# Mutating an antibody Fv against a nuclear transport factor 2 family protein

The target was a nuclear transport factor 2 family protein from an Acidobacteriota bacterium.

Target sequence: MDSTVAALYDVISGPAGKRDWDRFRSLFIPGARLIPTGPRPTGEVGSRVLTIEDYVQRAGAAFEKQGFFEREASRRLERFGNIAHIFSTYESRHAKDDAKPFQRGINSIQLMNDGKRWWVVTIFWQGEDEKNPLPAEYLRTRN

Starting Fv, numbered sequentially along each chain: VH: QVQLQQSGAELVRPGTSVKVSCKASGYTFTNHYIEWIKQRPGQGLEWIGVIDPNSGKANYNEKFRVKATLTADKSSSTAYMQLSSLTSDDSAVYFCARDYLNYWGQGTLVTVSA VL: DIVMTQAAPSVPVTPGESVSISCRSSKSVLFFDGVSYLFWFLQRPGQSPQVLIYRAPNRASGVPDRFSGSGSGTAFTLRISRVEAEDVGVYYCMQQFMHPYTFGSGTRLEIK

This is the structural model for those sequences.
Amino acid sequence: MDSTVAALYDVISGPAGKRDWDRFRSLFIPGARLIPTGPRPTGEVGSRVLTIEDYVQRAGAAFEKQGFFEREASRRLERFGNIAHIFSTYESRHAKDDAKPFQRGINSIQLMNDGKRWWVVTIFWQGEDEKNPLPAEYLRTRN
Amino acid sequence: QVQLQQSGAELVRPGTSVKVSCKASGYTFTNHYIEWIKQRPGQGLEWIGVIDPNSGKANYNEKFRVKATLTADKSSSTAYMQLSSLTSDDSAVYFCARDYLNYWGQGTLVTVSA
Amino acid sequence: DIVMTQAAPSVPVTPGESVSISCRSSKSVLFFDGVSYLFWFLQRPGQSPQVLIYRAPNRASGVPDRFSGSGSGTAFTLRISRVEAEDVGVYYCMQQFMHPYTFGSGTRLEIK
Repeated sequence: MDSTVAALYDVISGPAGKRDWDRFRSLFIPGARLIPTGPRPTGEVGSRVLTIEDYVQRAGAAFEKQGFFEREASRRLERFGNIAHIFSTYESRHAKDDAKPFQRGINSIQLMNDGKRWWVVTIFWQGEDEKNPLPAEYLRTRN
Repeated sequence: QVQLQQSGAELVRPGTSVKVSCKASGYTFTNHYIEWIKQRPGQGLEWIGVIDPNSGKANYNEKFRVKATLTADKSSSTAYMQLSSLTSDDSAVYFCARDYLNYWGQGTLVTVSA
Repeated sequence: DIVMTQAAPSVPVTPGESVSISCRSSKSVLFFDGVSYLFWFLQRPGQSPQVLIYRAPNRASGVPDRFSGSGSGTAFTLRISRVEAEDVGVYYCMQQFMHPYTFGSGTRLEIK
């Protein structure tokens, strides 16, 4: 499970350029969903349900223009048998050595184990903002 | 009640250094970032840089990379900005602010006078 | 560096009227998640700046609904309806997308 989540953050991270999108795809079950959630430009809160290919197209274009490094700052895990849920605190930077992320938030990650490995089923996320500060327990420093 | 309390006004001579403090209260100091902003009288705002109080790592606007040094003391929940080799161009109000500039200190006036 | 341009250095307004303040960035501040990292601040005379709009168009807590932000990417507008005397001050736009973070030059709102 740790290796799957580590690979998820690792594969999207790097300087401006193309990512290993085949490695990215290999982390997910067929039909997995990627669901950004938050205020829309019109002010209401909403979600967009993306396929893996929708994300690859959108993120891929952005990552070729600008460096993007995302790391997990902390997590809370719940597991039962072959399912798991992680509230994973993410921090996003344009350069790995930036002191402050330009954004941070929570990835709600659902995973399943097929008997051989853990697969990502869903990533459902929202960024921190003034009205939605990250709770203190999700900001703990990991060493 | 997040609060950023800055040190008082400074009157200093050219060529010296000054250190401005920003004491944080009402939150966990190491969980948030401190930003520093310069405002010359009657003029706009300039971002100086940011510090992560947890790691002590800082990033600077290149204009200020030699001029300013940002530090933080976890035990006192206080961020500091030191300005070196002062000139009249450094006369300004300096603000500290948290994270996305949603909380601001009251400002510290620095006057560099011969 | 991303240059933030506020073309109008001042805008006179009669109390009760509406006004719009423009801001443009030299590069897009829109990320692929649909968020523009554009902020608006008000600095009243003798005070620290205060956030009005974060990540356009989102109004900060405690800010009256007569303040609204709009725009995306490179062009942004702050609208103030039913202007009050307490709205006097300098309005700054700012990007927090790429280092160094940069402010517009400010637009002074003047009554009369």

All structures and binding effects described here were computed, not measured.

## Design 1

Heavy-chain Asp99 to Ile was paired with light-chain Ala60 to Lys. The aspartate's backbone had hydrogen-bonded to target Lys100, while the alanine grazed target Glu130. Were the binder to take on both mutations, the predicted result would be a loss of binding. The new lysine rested against Glu130, but Ile99 made no steady contact. Removing an acid near the target's lysine may have been costly.

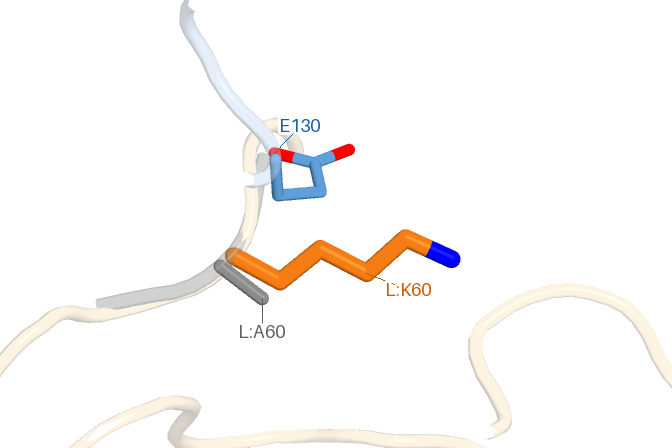
Light-chain Ala60 to Lys beside target Glu130, with the old side chain gray, the new one orange and the target blue. Dashes in these pictures mark polar contacts in a single prediction; only those that persist from model to model count as bonds in the text.

## Design 2

Heavy-chain Tyr33, which lay against target Lys100 and Pro101, was mutated to Glu. For this binder, the mutation was predicted to hinder binding severely. The complex could not be placed reliably. Probably the ring had supplied a broad surface for proline and lysine's hydrocarbon stem that an acid could not replace.

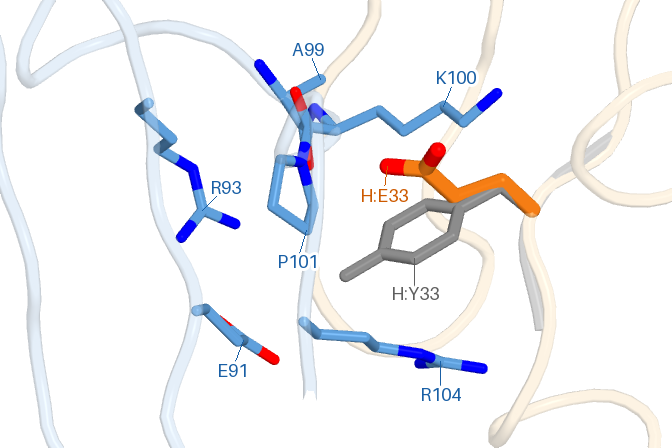
Heavy-chain Tyr33 to Glu, overlaid on the earlier pose, near target Glu91, Lys100 and Pro101.

## Design 3

Heavy-chain Asn31 to Arg accompanied heavy-chain Lys57 to Ala. Asn31 had touched target Leu139 and made a backbone hydrogen bond to target Arg104; Lys57 had contacted target Asp97 and Ala99. With these mutations, the modelled binder held the target less firmly. Arg31 lost the hydrogen bond and approached target Arg140, suggesting repulsion, while Ala57 no longer reached Asp97. Either could have contributed.

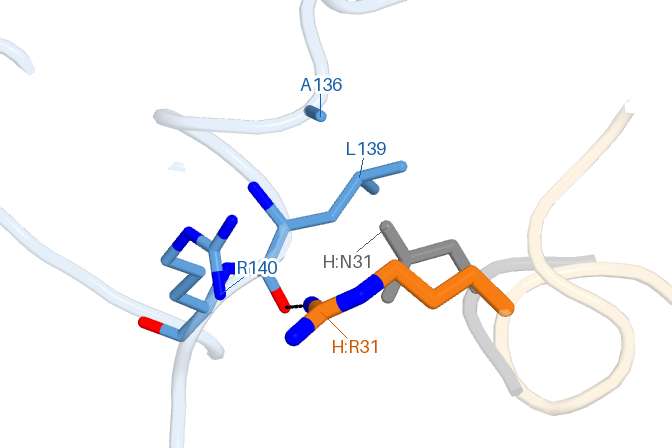
Heavy-chain Asn31 to Arg near target Ala136, Leu139 and Arg140.

## Design 4

Heavy-chain Tyr33 to Asp was combined with light-chain Tyr54 to Trp. The first tyrosine had met target Lys100 and Pro101, the second target Asp129, Glu130 and Lys131. Should the binder carry both, its affinity was expected to fall sharply. Asp33 formed a salt bridge with Lys100 but left Pro101, and Trp54 lost Lys131. As in design 2, charge seemed a poor substitute for the ring, although Trp54 may have shared the blame.

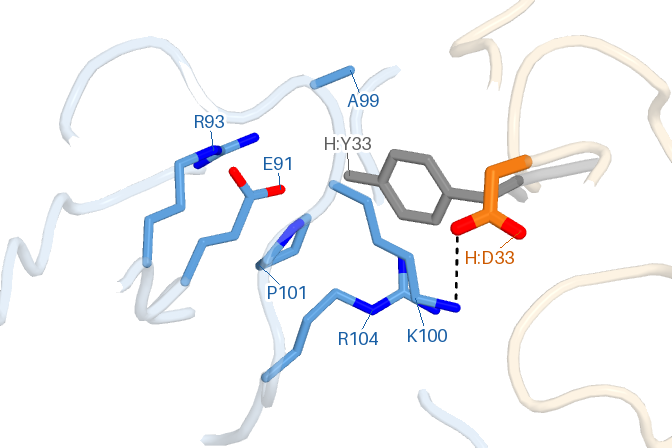
Heavy-chain Tyr33 to Asp near target Glu91, Lys100 and Pro101.

## Design 5

Heavy-chain Tyr33 to Glu, again replacing the ring on target Lys100 and Pro101, came with light-chain Asp33 to Glu, whose original residue brushed target Gln103. The computed verdict was strongly destabilizing for binding. No dependable pose emerged. The heavy-chain mutation had done this alone, so little could be learned about its companion.

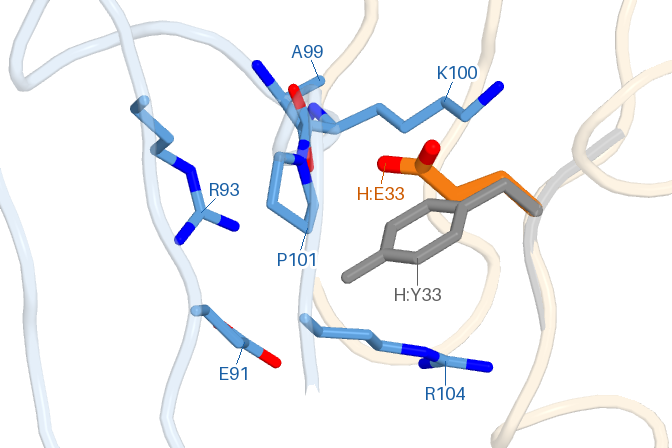
Heavy-chain Tyr33 to Glu, superimposed on the earlier pose, near target Lys100, Pro101 and Arg104.

## Design 6

Light-chain Phe32 to Leu joined light-chain Tyr101 to Phe. Phe32 had nestled against the target's helical Tyr55, Arg58, Ala59, Ala62 and Phe63; Tyr101 had skimmed target Lys100, Pro101 and Phe102. This variant was predicted to lose affinity. Phe101 contacted Lys100, but Leu32 no longer reached Tyr55 or Arg58. The smaller side chain plausibly underfilled this largely hydrophobic site.

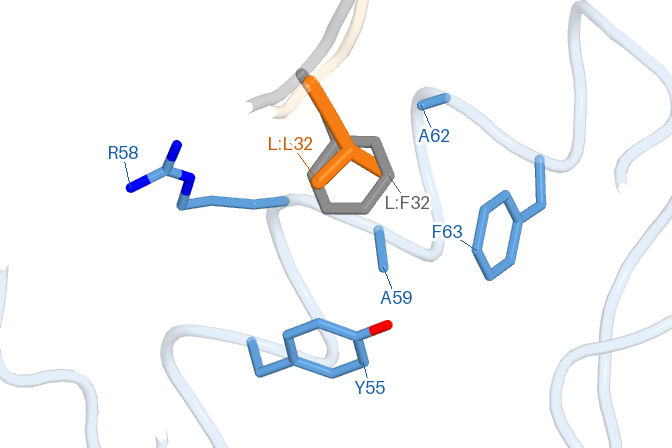
Light-chain Phe32 to Leu among target Tyr55, Arg58, Ala59, Ala62 and Phe63.

## Design 7

Light-chain Asn58, in contact with target Pro39, was mutated to Phe. Were the binder to adopt this mutation, the predicted result would be improved binding. The ring extended across target Pro39, Arg40 and Pro41. Aromatic faces stack well against prolines, which probably explained the gain. This design became the incumbent.

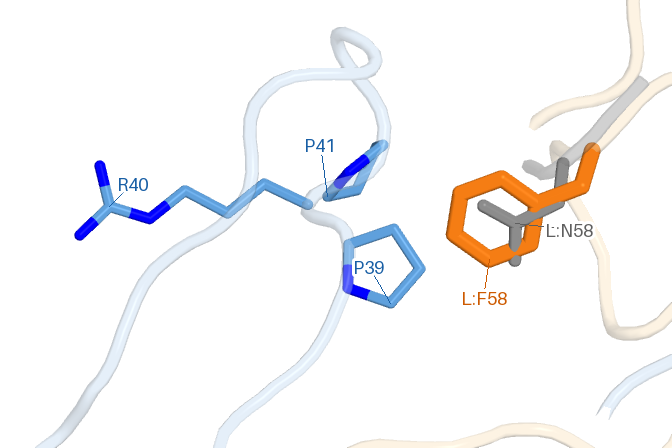
Light-chain Asn58 to Phe against target Pro39, Arg40 and Pro41.

## Design 8

Heavy-chain Asn31 to Trp was paired with light-chain Arg55 to Asn. Asn31 had contacted target Arg104 and Leu139. In the incumbent, Arg55 touched target Asp129, hydrogen-bonded to the Glu128 backbone and formed a salt bridge with Glu130. The pair was predicted to hinder binding. Trp31 spread over target Ala136, Leu139 and Arg140 but lost the Arg104 bond, and Asn55 only grazed Asp129. The lost polar bonds may have outweighed the added surface.

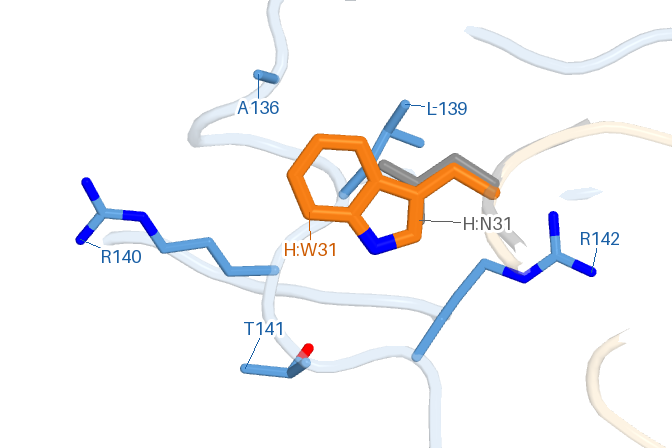
Heavy-chain Asn31 to Trp near target Ala136, Leu139 and Arg140.

## Design 9

Light-chain Arg55, the partner of target Glu128, Asp129 and Glu130, was mutated alone to Tyr. With tyrosine there, the modelled binder held the target less firmly than the incumbent. The ring kept Asp129 but made neither the hydrogen bond nor the salt bridge. Consistent with design 8, this acidic loop appeared to favor a long, positive side chain.

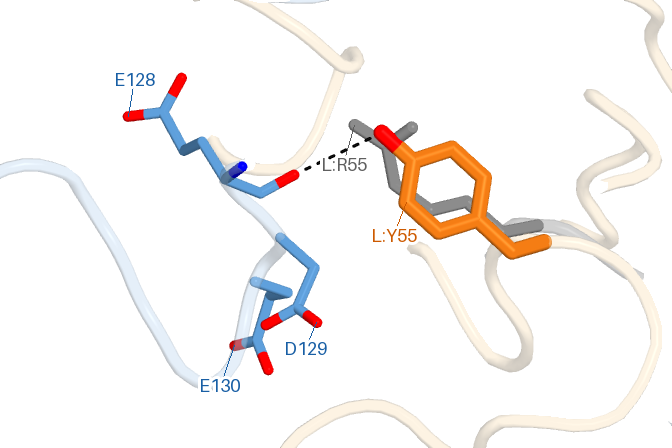
Light-chain Arg55 to Tyr beside target Glu128, Asp129 and Glu130.

## Design 10

Heavy-chain Asn59 to Phe accompanied light-chain Tyr54 to Arg. Asn59 had touched target Asp98 and hydrogen-bonded to the target's Ala99 backbone; Tyr54 had lain along target Asp129 to Lys131. Should the binder carry both, its predicted affinity would drop steeply. Phe59, whose ring could not donate that bond, scarcely met the target. Arg54 gained a salt bridge to Glu130 but lost Asp129 and Lys131, so one ion pair apparently could not offset the losses.

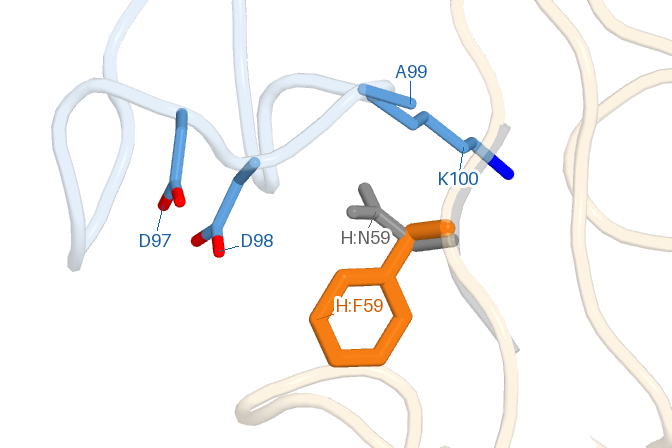
Heavy-chain Asn59 to Phe near target Asp98, Ala99 and Lys100.

## Design 11

Heavy-chain Val50, which abutted target Lys100, was mutated to Gln. The computed verdict was strongly destabilizing for binding. Gln50 still touched Lys100, but heavy-chain Tyr100 lost its hydrogen bond to target Glu128, and light-chain contacts with target Gln103 and Lys131 receded. The longer, polar side chain may have shifted the whole fit.

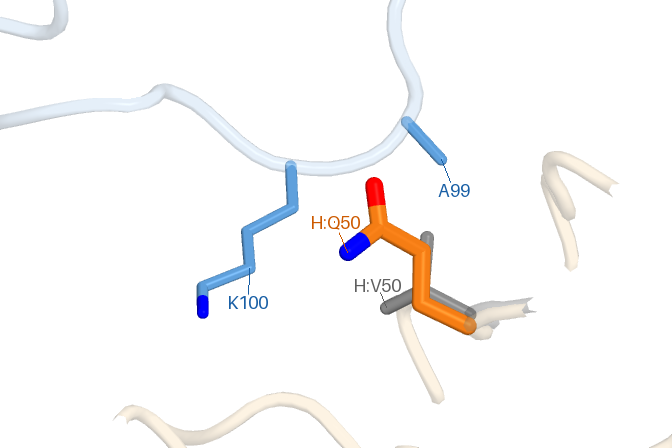
Heavy-chain Val50 to Gln beside target Ala99 and Lys100.

## Design 12

Heavy-chain Asn54 to Lys was combined with light-chain Phe97 to Trp. Asn54 had touched target Thr141; Phe97 had rested on target His94 and Phe102, with a backbone hydrogen bond to His94. This variant was predicted to gain affinity and became the incumbent, retaining Phe58. Trp97 kept the same partners, while Lys54 merely brushed target Leu139. The larger ring may have fitted better, but the contacts did not explain the gain.

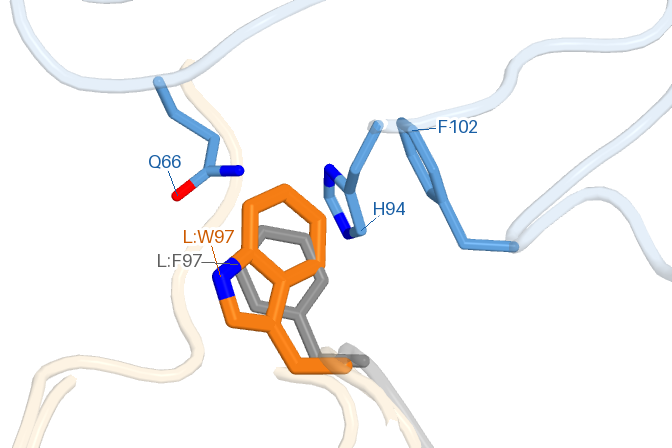
Light-chain Phe97 to Trp near target Gln66, His94 and Phe102.

## Design 13

Light-chain Ala60 to Ser joined light-chain His99 to Phe. In the incumbent, these residues only skimmed target Lys131 and Asp98, respectively. Were the binder to take on both, the predicted result would be stronger binding. Ser60 hydrogen-bonded to target Glu130, and Phe99 settled against Asp98. Light-chain Ser61 and Tyr101 gained hydrogen bonds to target Glu130 and Lys100, although some heavy-chain contacts receded. The added bonds plausibly helped, but neither mutation could be credited alone. Both were carried into the new incumbent.

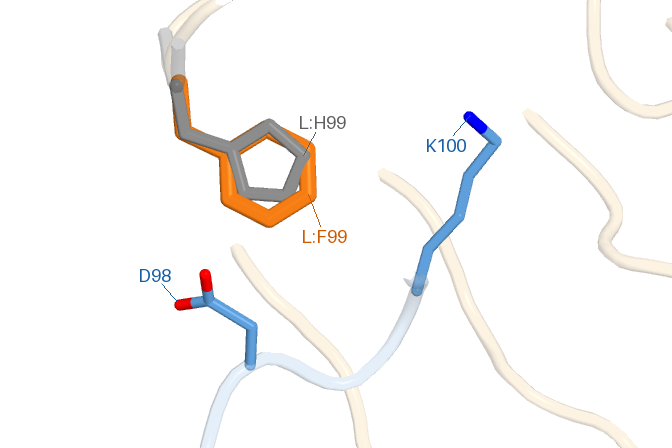
Light-chain His99 to Phe near target Asp98 and Lys100.

## Design 14

Heavy-chain Asn31, still contacting target Arg104 and Leu139, was mutated to Val. For this binder, the mutation was predicted to be roughly binding-neutral, and the incumbent stayed. Val31 preserved both interactions, presumably because the hydrogen bond used the backbone and a compact side chain left it undisturbed.

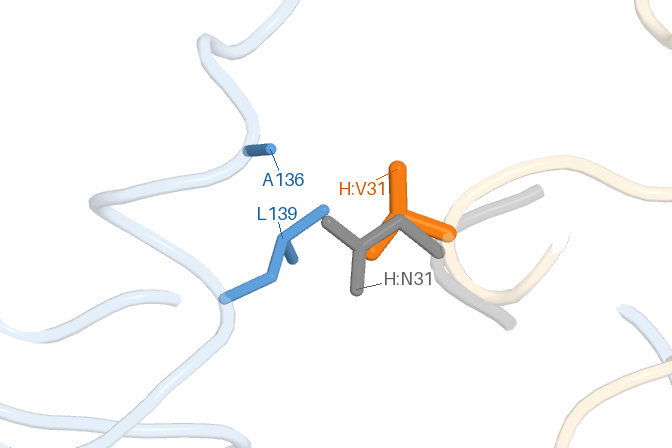
Heavy-chain Asn31 to Val near target Ala136 and Leu139.

## What the predictions favored

Design 13 was best overall, with a confidently modelled interface and far better predicted binding than the start. It carried heavy-chain Asn54 to Lys and light-chain Asn58 to Phe, Ala60 to Ser, Phe97 to Trp and His99 to Phe.

Final sequence: VH: QVQLQQSGAELVRPGTSVKVSCKASGYTFTNHYIEWIKQRPGQGLEWIGVIDPKSGKANYNEKFRVKATLTADKSSSTAYMQLSSLTSDDSAVYFCARDYLNYWGQGTLVTVSA VL: DIVMTQAAPSVPVTPGESVSISCRSSKSVLFFDGVSYLFWFLQRPGQSPQVLIYRAPFRSSGVPDRFSGSGSGTAFTLRISRVEAEDVGVYYCMQQWMFPYTFGSGTRLEIK

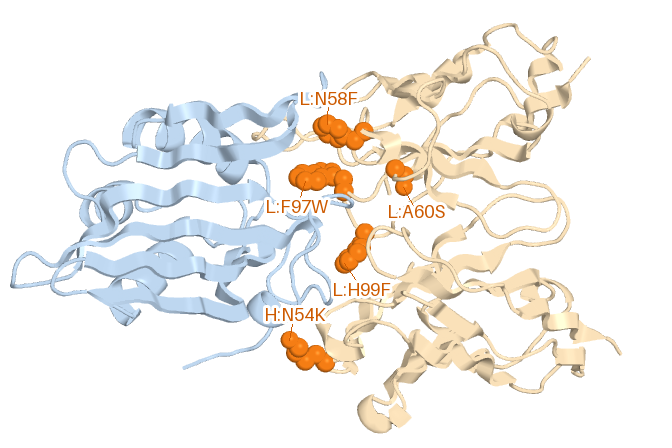
The final complex, with the target pale blue, the binder pale orange and the mutated side chains as orange spheres.

The predictions favored aromatic rings at heavy-chain 33 against target Lys100 and Pro101, at light-chain 58 over the target's prolines and, less certainly, at light-chain 32 against the helix. Light-chain Trp97 and Phe99 were supported only in paired mutations.

The target's acidic Glu128 to Glu130 loop suited light-chain Arg55, and probably light-chain Tyr54 and Ser60. On the heavy chain, the models favored small, nonpolar Val50, a compact residue at 31 and probably the hydrogen-bonding Asn59.

The mutations to avoid were acids at heavy-chain 33, glutamine at heavy-chain 50 and neutral replacements for light-chain Arg55. Designs that traded a well-seated tyrosine for a salt bridge were predicted to bind far more weakly.